Minibinder variants against the chaperone modulator CbpM

The target is the chaperone modulator CbpM from Alteromonadales.

Target sequence: MSETLLIISFEELCHIEQLSKDMIIEVIDYGIAEPVSGDNTRNWVFDTNSVRWVKKAITLYSQLELDWIAVAMIVELLKQKEKLTEENENLQRRLMRF

Starting binder sequence: SMTKDEQVYAVYKSLIGDINDLHAQSIQMLKDQIAELKGAPRPTKRLEKNLAAAIKAPADFKAFAARLLQAIKDHVKASQ

Co-folded model of the target and the binder:
């Protein structure tokens, strides 16, 4: 529904979303998602979009029993699909201005 | 019923298909718009540049997707 968090820390992400610290670290280490800023777990900061991808990756890992490389590949395809969908919707709106 | 490996393969294949369909949709929308603007004193150069890029993107993706699907297929076979 509505997302009220603009920026949250690694500790807040773990508590609010009830996510495993170890799994979030794996997601970041494999490059599946990235914190908005920070170079270690104490100062990592996440936004709505990065939290969304962290949660998606953990769900895929858990539900499909995949290794993290397979999760990374699926997430890359999902990101490309989402980007293309948004680009097509934007193009459609511009072309159908009449 | 499908094994987990077959389910994973189906997910990859479905996503690759969706991406190919989105590329095709973008190409067709740009072609249609350029055709509608033919004969009008309007600059179509930006649309034609976008069309050229849109045509190139599926070729790059097809090469990646072919390698990805083969790797998944080999993994599924090795897991059996």

Every structure and binding outcome described here comes from a computed prediction, and none has been measured.

The first variant makes the replacement Q33K in helix 1 of the starting binder, and predicted binding is greatly improved. Gln33 rests against target Leu95. Lys33 keeps that contact, also lies against target Phe98, and hydrogen bonds to the backbone of both. Its long chain and charged tip probably suit the backbone oxygens available at the end of the target chain. This variant becomes the reference, the best design so far, which each new variant is built on and compared with.

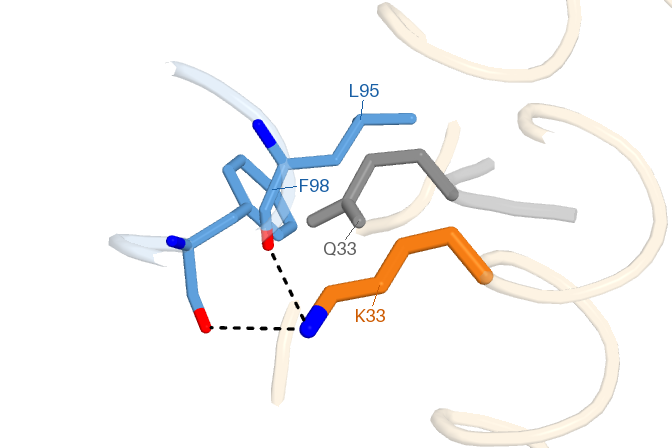
Q33K beside target Leu95 and Phe98, with the old side chain in gray, the new one in orange and target residues in blue. Here and below, any dashes link polar atoms that lie close in one sampled model; a bond that most other predictions lack is treated as absent in the text.

With M29V, also in helix 1, the binder is predicted to bind more weakly. Met29 lies across target Asn88, Leu91 and Gln92. Valine keeps the latter two but trades Asn88 for Leu95, while binder Ser26 gains a hydrogen bond to Asn88. The longer, more flexible methionine may fit this surface better, and it stays.

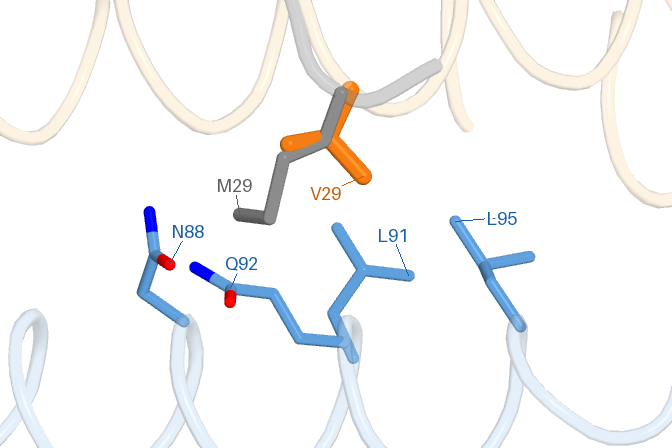
M29V with target Asn88, Leu91, Gln92 and Leu95.

The helix 1 pair Y12I and I19Q is computed to be unfavorable. Ile12 still meets target Ile74 and Leu77, but lacks the tyrosine's contact with Met73 and its hydrogen bond to the Ala70 backbone. Ile19 packs against target Leu77, Lys81 and Leu84, whereas Gln19 hydrogen bonds to the Leu77 backbone and touches Gln80 and Lys81. Lost nonpolar packing is a plausible cause, though either replacement could be responsible. Neither is kept.

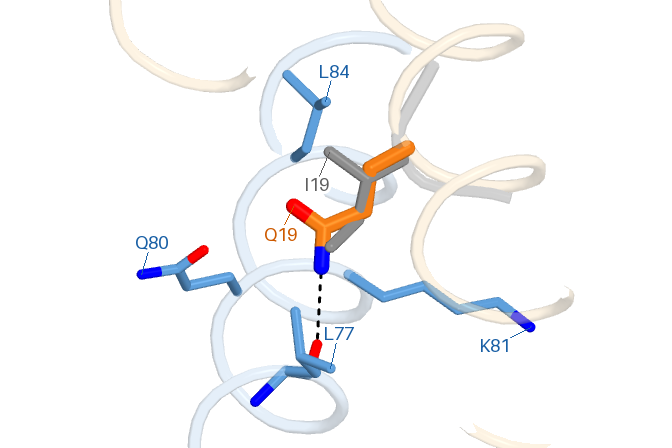
I19Q with target Leu77, Gln80, Lys81 and Leu84.

L15K in helix 1 sharply reduces predicted binding. Leu15 sits against target Leu77 and Leu78. The lysine variant cannot be placed reliably on the target, so its contacts are unknown, but burying a charge against these leucines would likely be costly. The reference keeps Leu15.

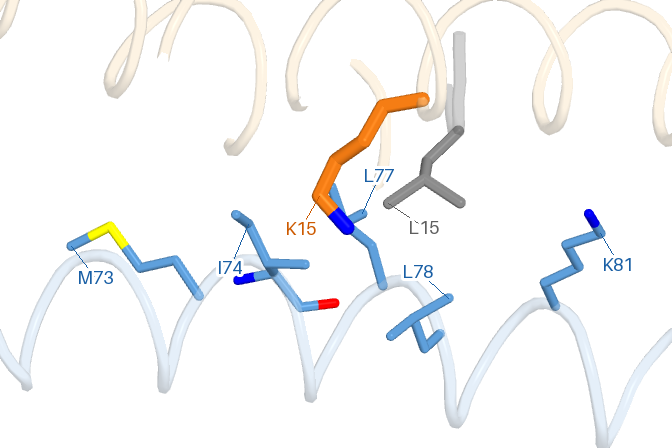
L15K, laid onto the reference pose, with target Met73, Ile74, Leu77, Leu78 and Lys81.

In helix 2, L68F leaves predicted binding unchanged. Leucine and phenylalanine both contact target Met73 and Leu77, so the site appears to accept a ring without profiting from it. Elsewhere, binder Arg42 gains a contact with target Phe98. The replacement is not carried forward.

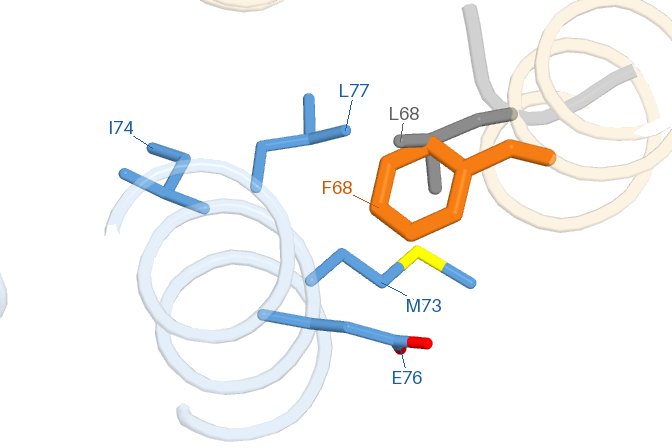
L68F with target Met73, Ile74, Glu76 and Leu77.

The L15I variant is predicted to bind about as well as the reference. Isoleucine preserves the nonpolar contact with target Leu77 and Leu78, which suggests that hydrophobic character matters more here than exact shape. Binder Ile19 and Leu22 lose contact with target Leu77 and Lys81 respectively, and binder Arg42 meets target Phe98. Leu15 is retained.

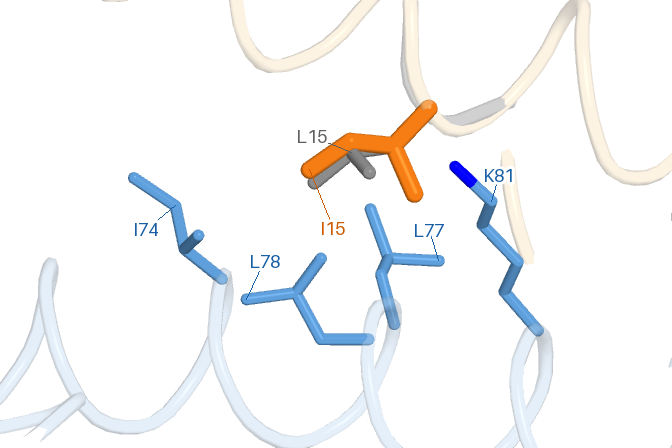
L15I with target Ile74, Leu77, Leu78 and Lys81.

H23M in helix 1 is computed to be neutral. Methionine leans on target Leu84 as histidine does, so the ring seems dispensable. Binder Lys4 also gains packing and a backbone hydrogen bond at target Glu65, without evident benefit. The reference stays as it is.

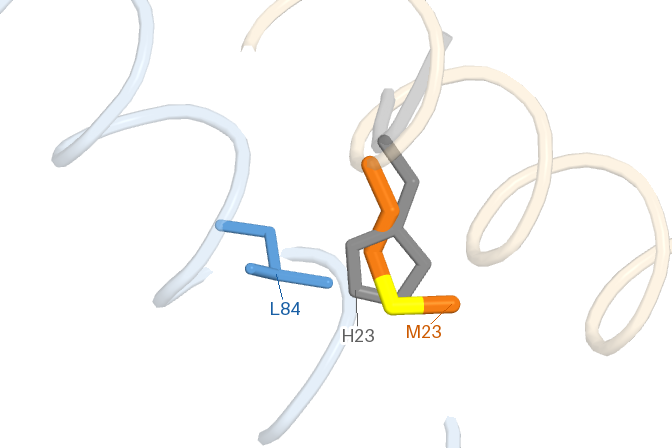
H23M with target Leu84.

When Y12L in helix 1 is combined with N50E in helix 2, predicted binding is improved. Leu12 gives up the hydrogen bond to the backbone of target Ala70 but still covers Met73, Ile74 and Leu77. Asn50 has no stable partner on the target, whereas Glu50 forms a salt bridge with target Arg94. Binder Ile72 also gains contact with target Ala70. The charge pair and a purely nonpolar fit at position 12 could each help, and their effects cannot be separated. Both replacements enter the reference.

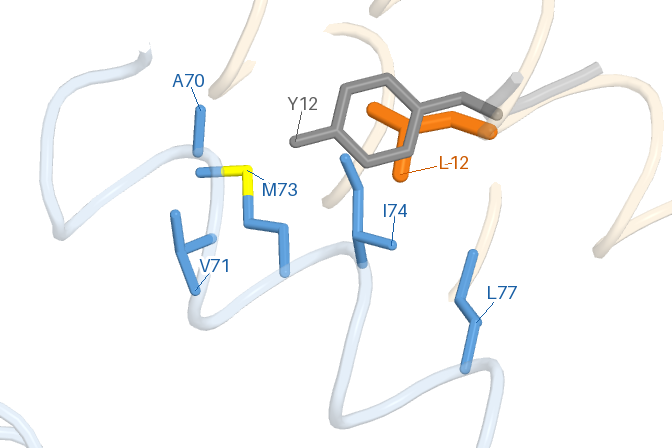
Y12L with target Ala70, Val71, Met73, Ile74 and Leu77.

Predicted binding is unchanged by D18A in helix 1. Alanine still touches target Lys81 but cannot make the aspartate's salt bridge to it, and binder Ile72 loses contact with target Ala70. This charge pair apparently adds little, as is common when water competes for the charges. Asp18 stays.

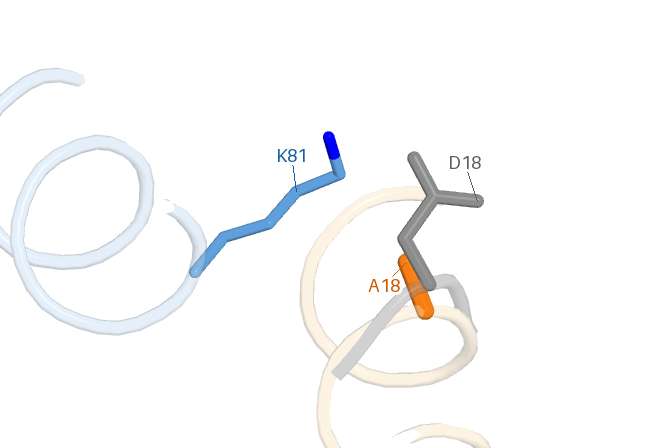
D18A with target Lys81.

Together, F64L and L68I in helix 2 make no appreciable difference to predicted binding. Phe64 only grazes target Glu76, Leu77 and Gln80, and Leu64 brushes just Glu76 and Gln80. Ile68 maintains the packing against target Met73 and Leu77, while binder Val8 loses target Leu66. Conservative nonpolar changes seem to be tolerated here, but the pair is not adopted.

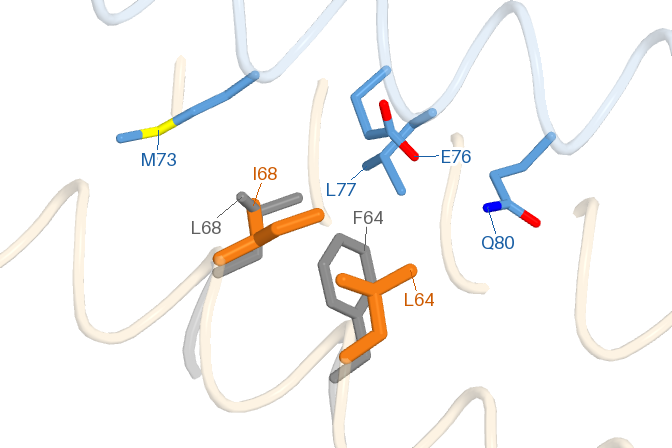
F64L and L68I with target Met73, Glu76, Leu77 and Gln80.

R42K, in the loop between the binder's helices, is neutral for predicted binding. Arg42 rests on target Phe98, and Lys42 instead hydrogen bonds to that residue's backbone. The interactions may be of similar, modest value. The reference keeps arginine.

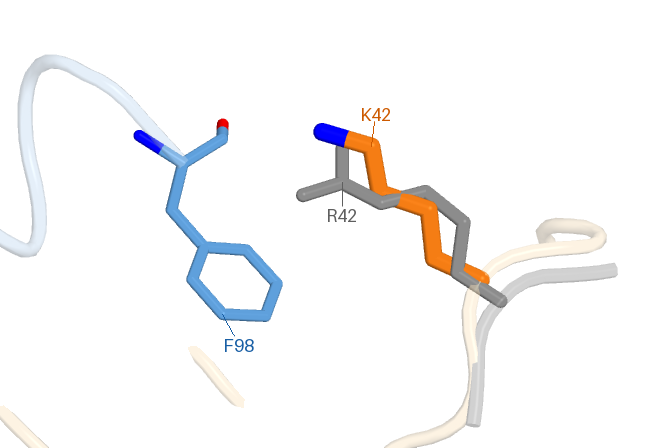
R42K with target Phe98.

With H75V in helix 2, predicted binding is about the same. His75 hydrogen bonds to target Asp67 and packs against Asp67 and Ile69, while valine makes no lasting contact. Binder Ile72 also loses target Ala70. The contacts do not explain why these losses cost so little. His75 remains.

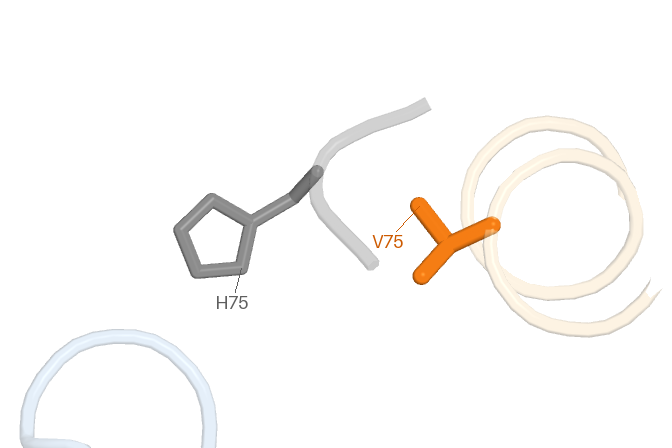
H75V, with the old binder laid onto the new pose and no target residue close enough to draw.

The H23V variant is predicted to bind more weakly. His23 packs against target Leu84, which valine scarcely reaches. Since methionine is tolerated here, the short, branched side chain may be the problem. More distant contacts shift too: binder Val8 and Ile72 lose target Leu66 and Ala70 respectively, binder His75 loses its hydrogen bond to target Asp67, and binder Lys4 gains one to the backbone of target Leu64. His23 is kept.

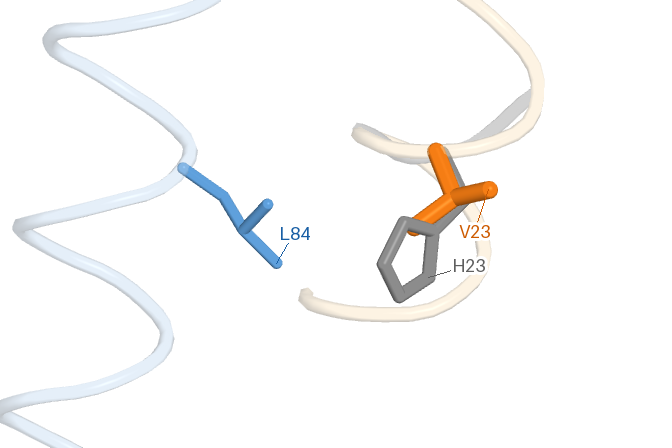
H23V with target Leu84.

I72W in helix 2 is computed to be favorable. Tryptophan has the same target partners as isoleucine, Ala70 and Met73, but its broad ring may cover them more fully, using the room beside the small alanine. Binder Lys4 gains a hydrogen bond to the backbone of target Leu64, and binder Val8 loses target Leu66. This variant becomes the reference.

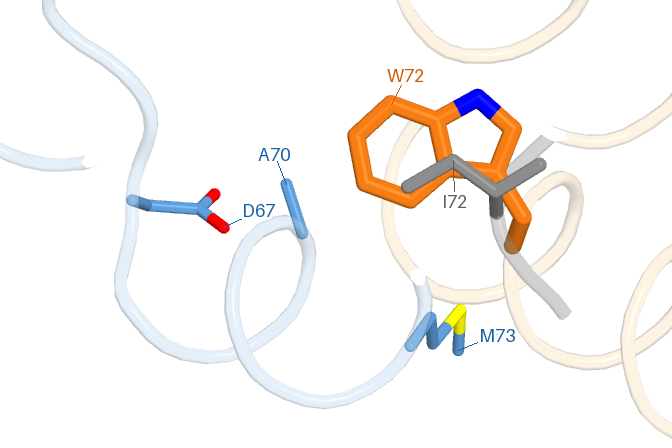
I72W with target Asp67, Ala70 and Met73.

At the same position, W72F leaves predicted binding essentially unchanged. Phenylalanine holds on to target Met73, although both it and binder Val8 are now out of contact with target Ala70. An aromatic ring against Met73 may therefore matter more than covering Ala70. Trp72 is carried forward.

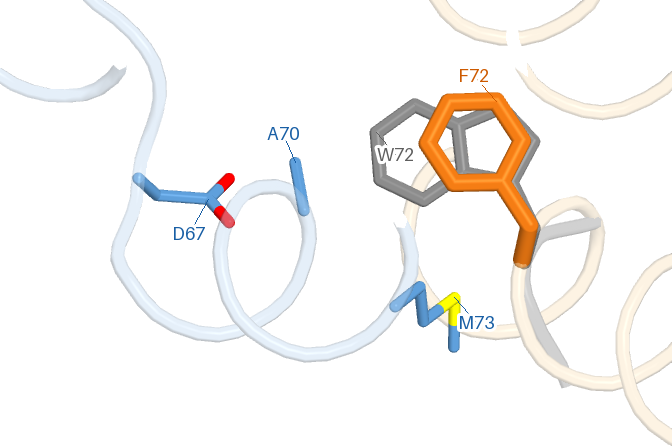
W72F with target Asp67, Ala70 and Met73.

L68I on its own is computed to be neutral. Ile68 keeps the leucine's contact with target Met73 but not with Leu77. Binder Leu15 picks up target Ile74 and binder Arg42 picks up target Phe98, which may offset the loss. Leu68 stays.

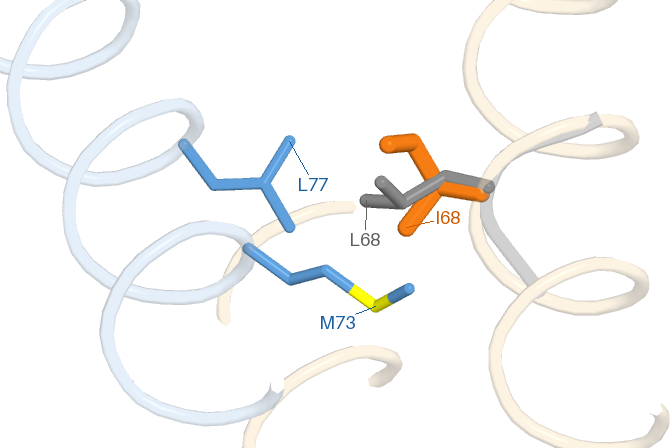
L68I with target Met73 and Leu77.

A variant carrying H23Y and R42W is predicted to bind much like the reference. Tyr23 preserves the contact with target Leu84, consistent with a need for reach at this position. In the loop, Arg42 only skims target Phe98 and Trp42 finds no regular partner. Binder Leu30 gains contact with target Leu95. Neither replacement is kept.

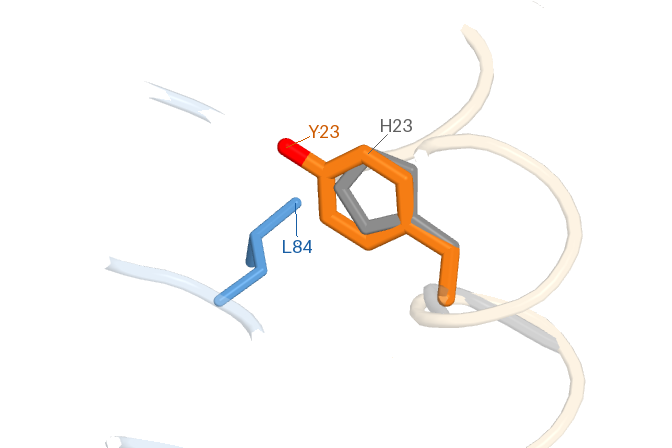
H23Y with target Leu84.

D60E in helix 2 leaves predicted binding unchanged. Neither acidic side chain engages the target consistently, so the extra length presumably has nothing to act on. Asp60 is retained.

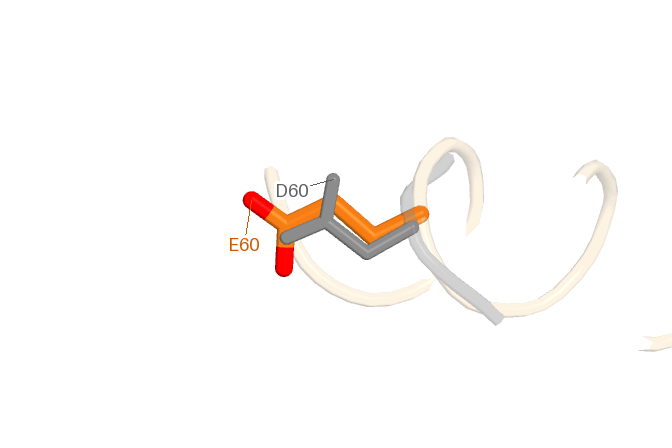
D60E, with no target residue close enough to draw.

The best design overall carries Y12L, Q33K, N50E and I72W. It is predicted to bind far more tightly than the starting binder, and its interface is modelled with confidence.

Final binder sequence: SMTKDEQVYAVLKSLIGDINDLHAQSIQMLKDKIAELKGAPRPTKRLEKELAAAIKAPADFKAFAARLLQAWKDHVKASQ

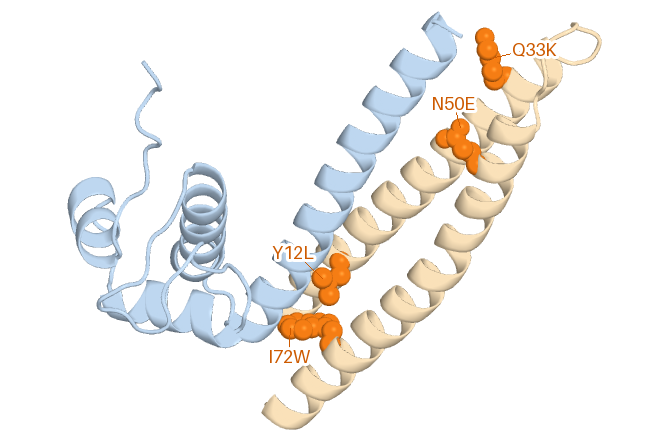
The whole final complex, with the target in pale blue, the binder in pale orange and the side chains that differ from the start as orange spheres.

The predictions favor a binder that lays a continuous nonpolar face along the target helix from Ala70 to Leu95. At its core, binder Leu12, Leu15, Ile16 and Ile19 from helix 1, with Phe61 and Leu68 from helix 2, gather around target Leu77 and extend over Met73, Ile74 and Leu78. Leucine or isoleucine serves at position 15, and either of these or phenylalanine at 68. Position 72 does better with an aromatic ring against target Met73 than with isoleucine. Farther along, position 23 needs enough length to reach target Leu84, as histidine, methionine and tyrosine have, and position 29 prefers methionine to valine.

Toward the target's C terminus, the predictions favor charged side chains with a specific partner. The clearest single gain comes from binder Lys33, which bonds to the backbone of target Leu95 and Phe98. Binder Glu50 opposite target Arg94 is also favored, though it is assessed only together with Leu12. The replacements tried at binder positions 18, 42, 60 and 75 matter little, even where they remove a salt bridge or hydrogen bond. The changes to avoid, by these predictions, are lysine at position 15 above all, valine at 23 or 29, and the combination of Ile12 with a polar Gln19.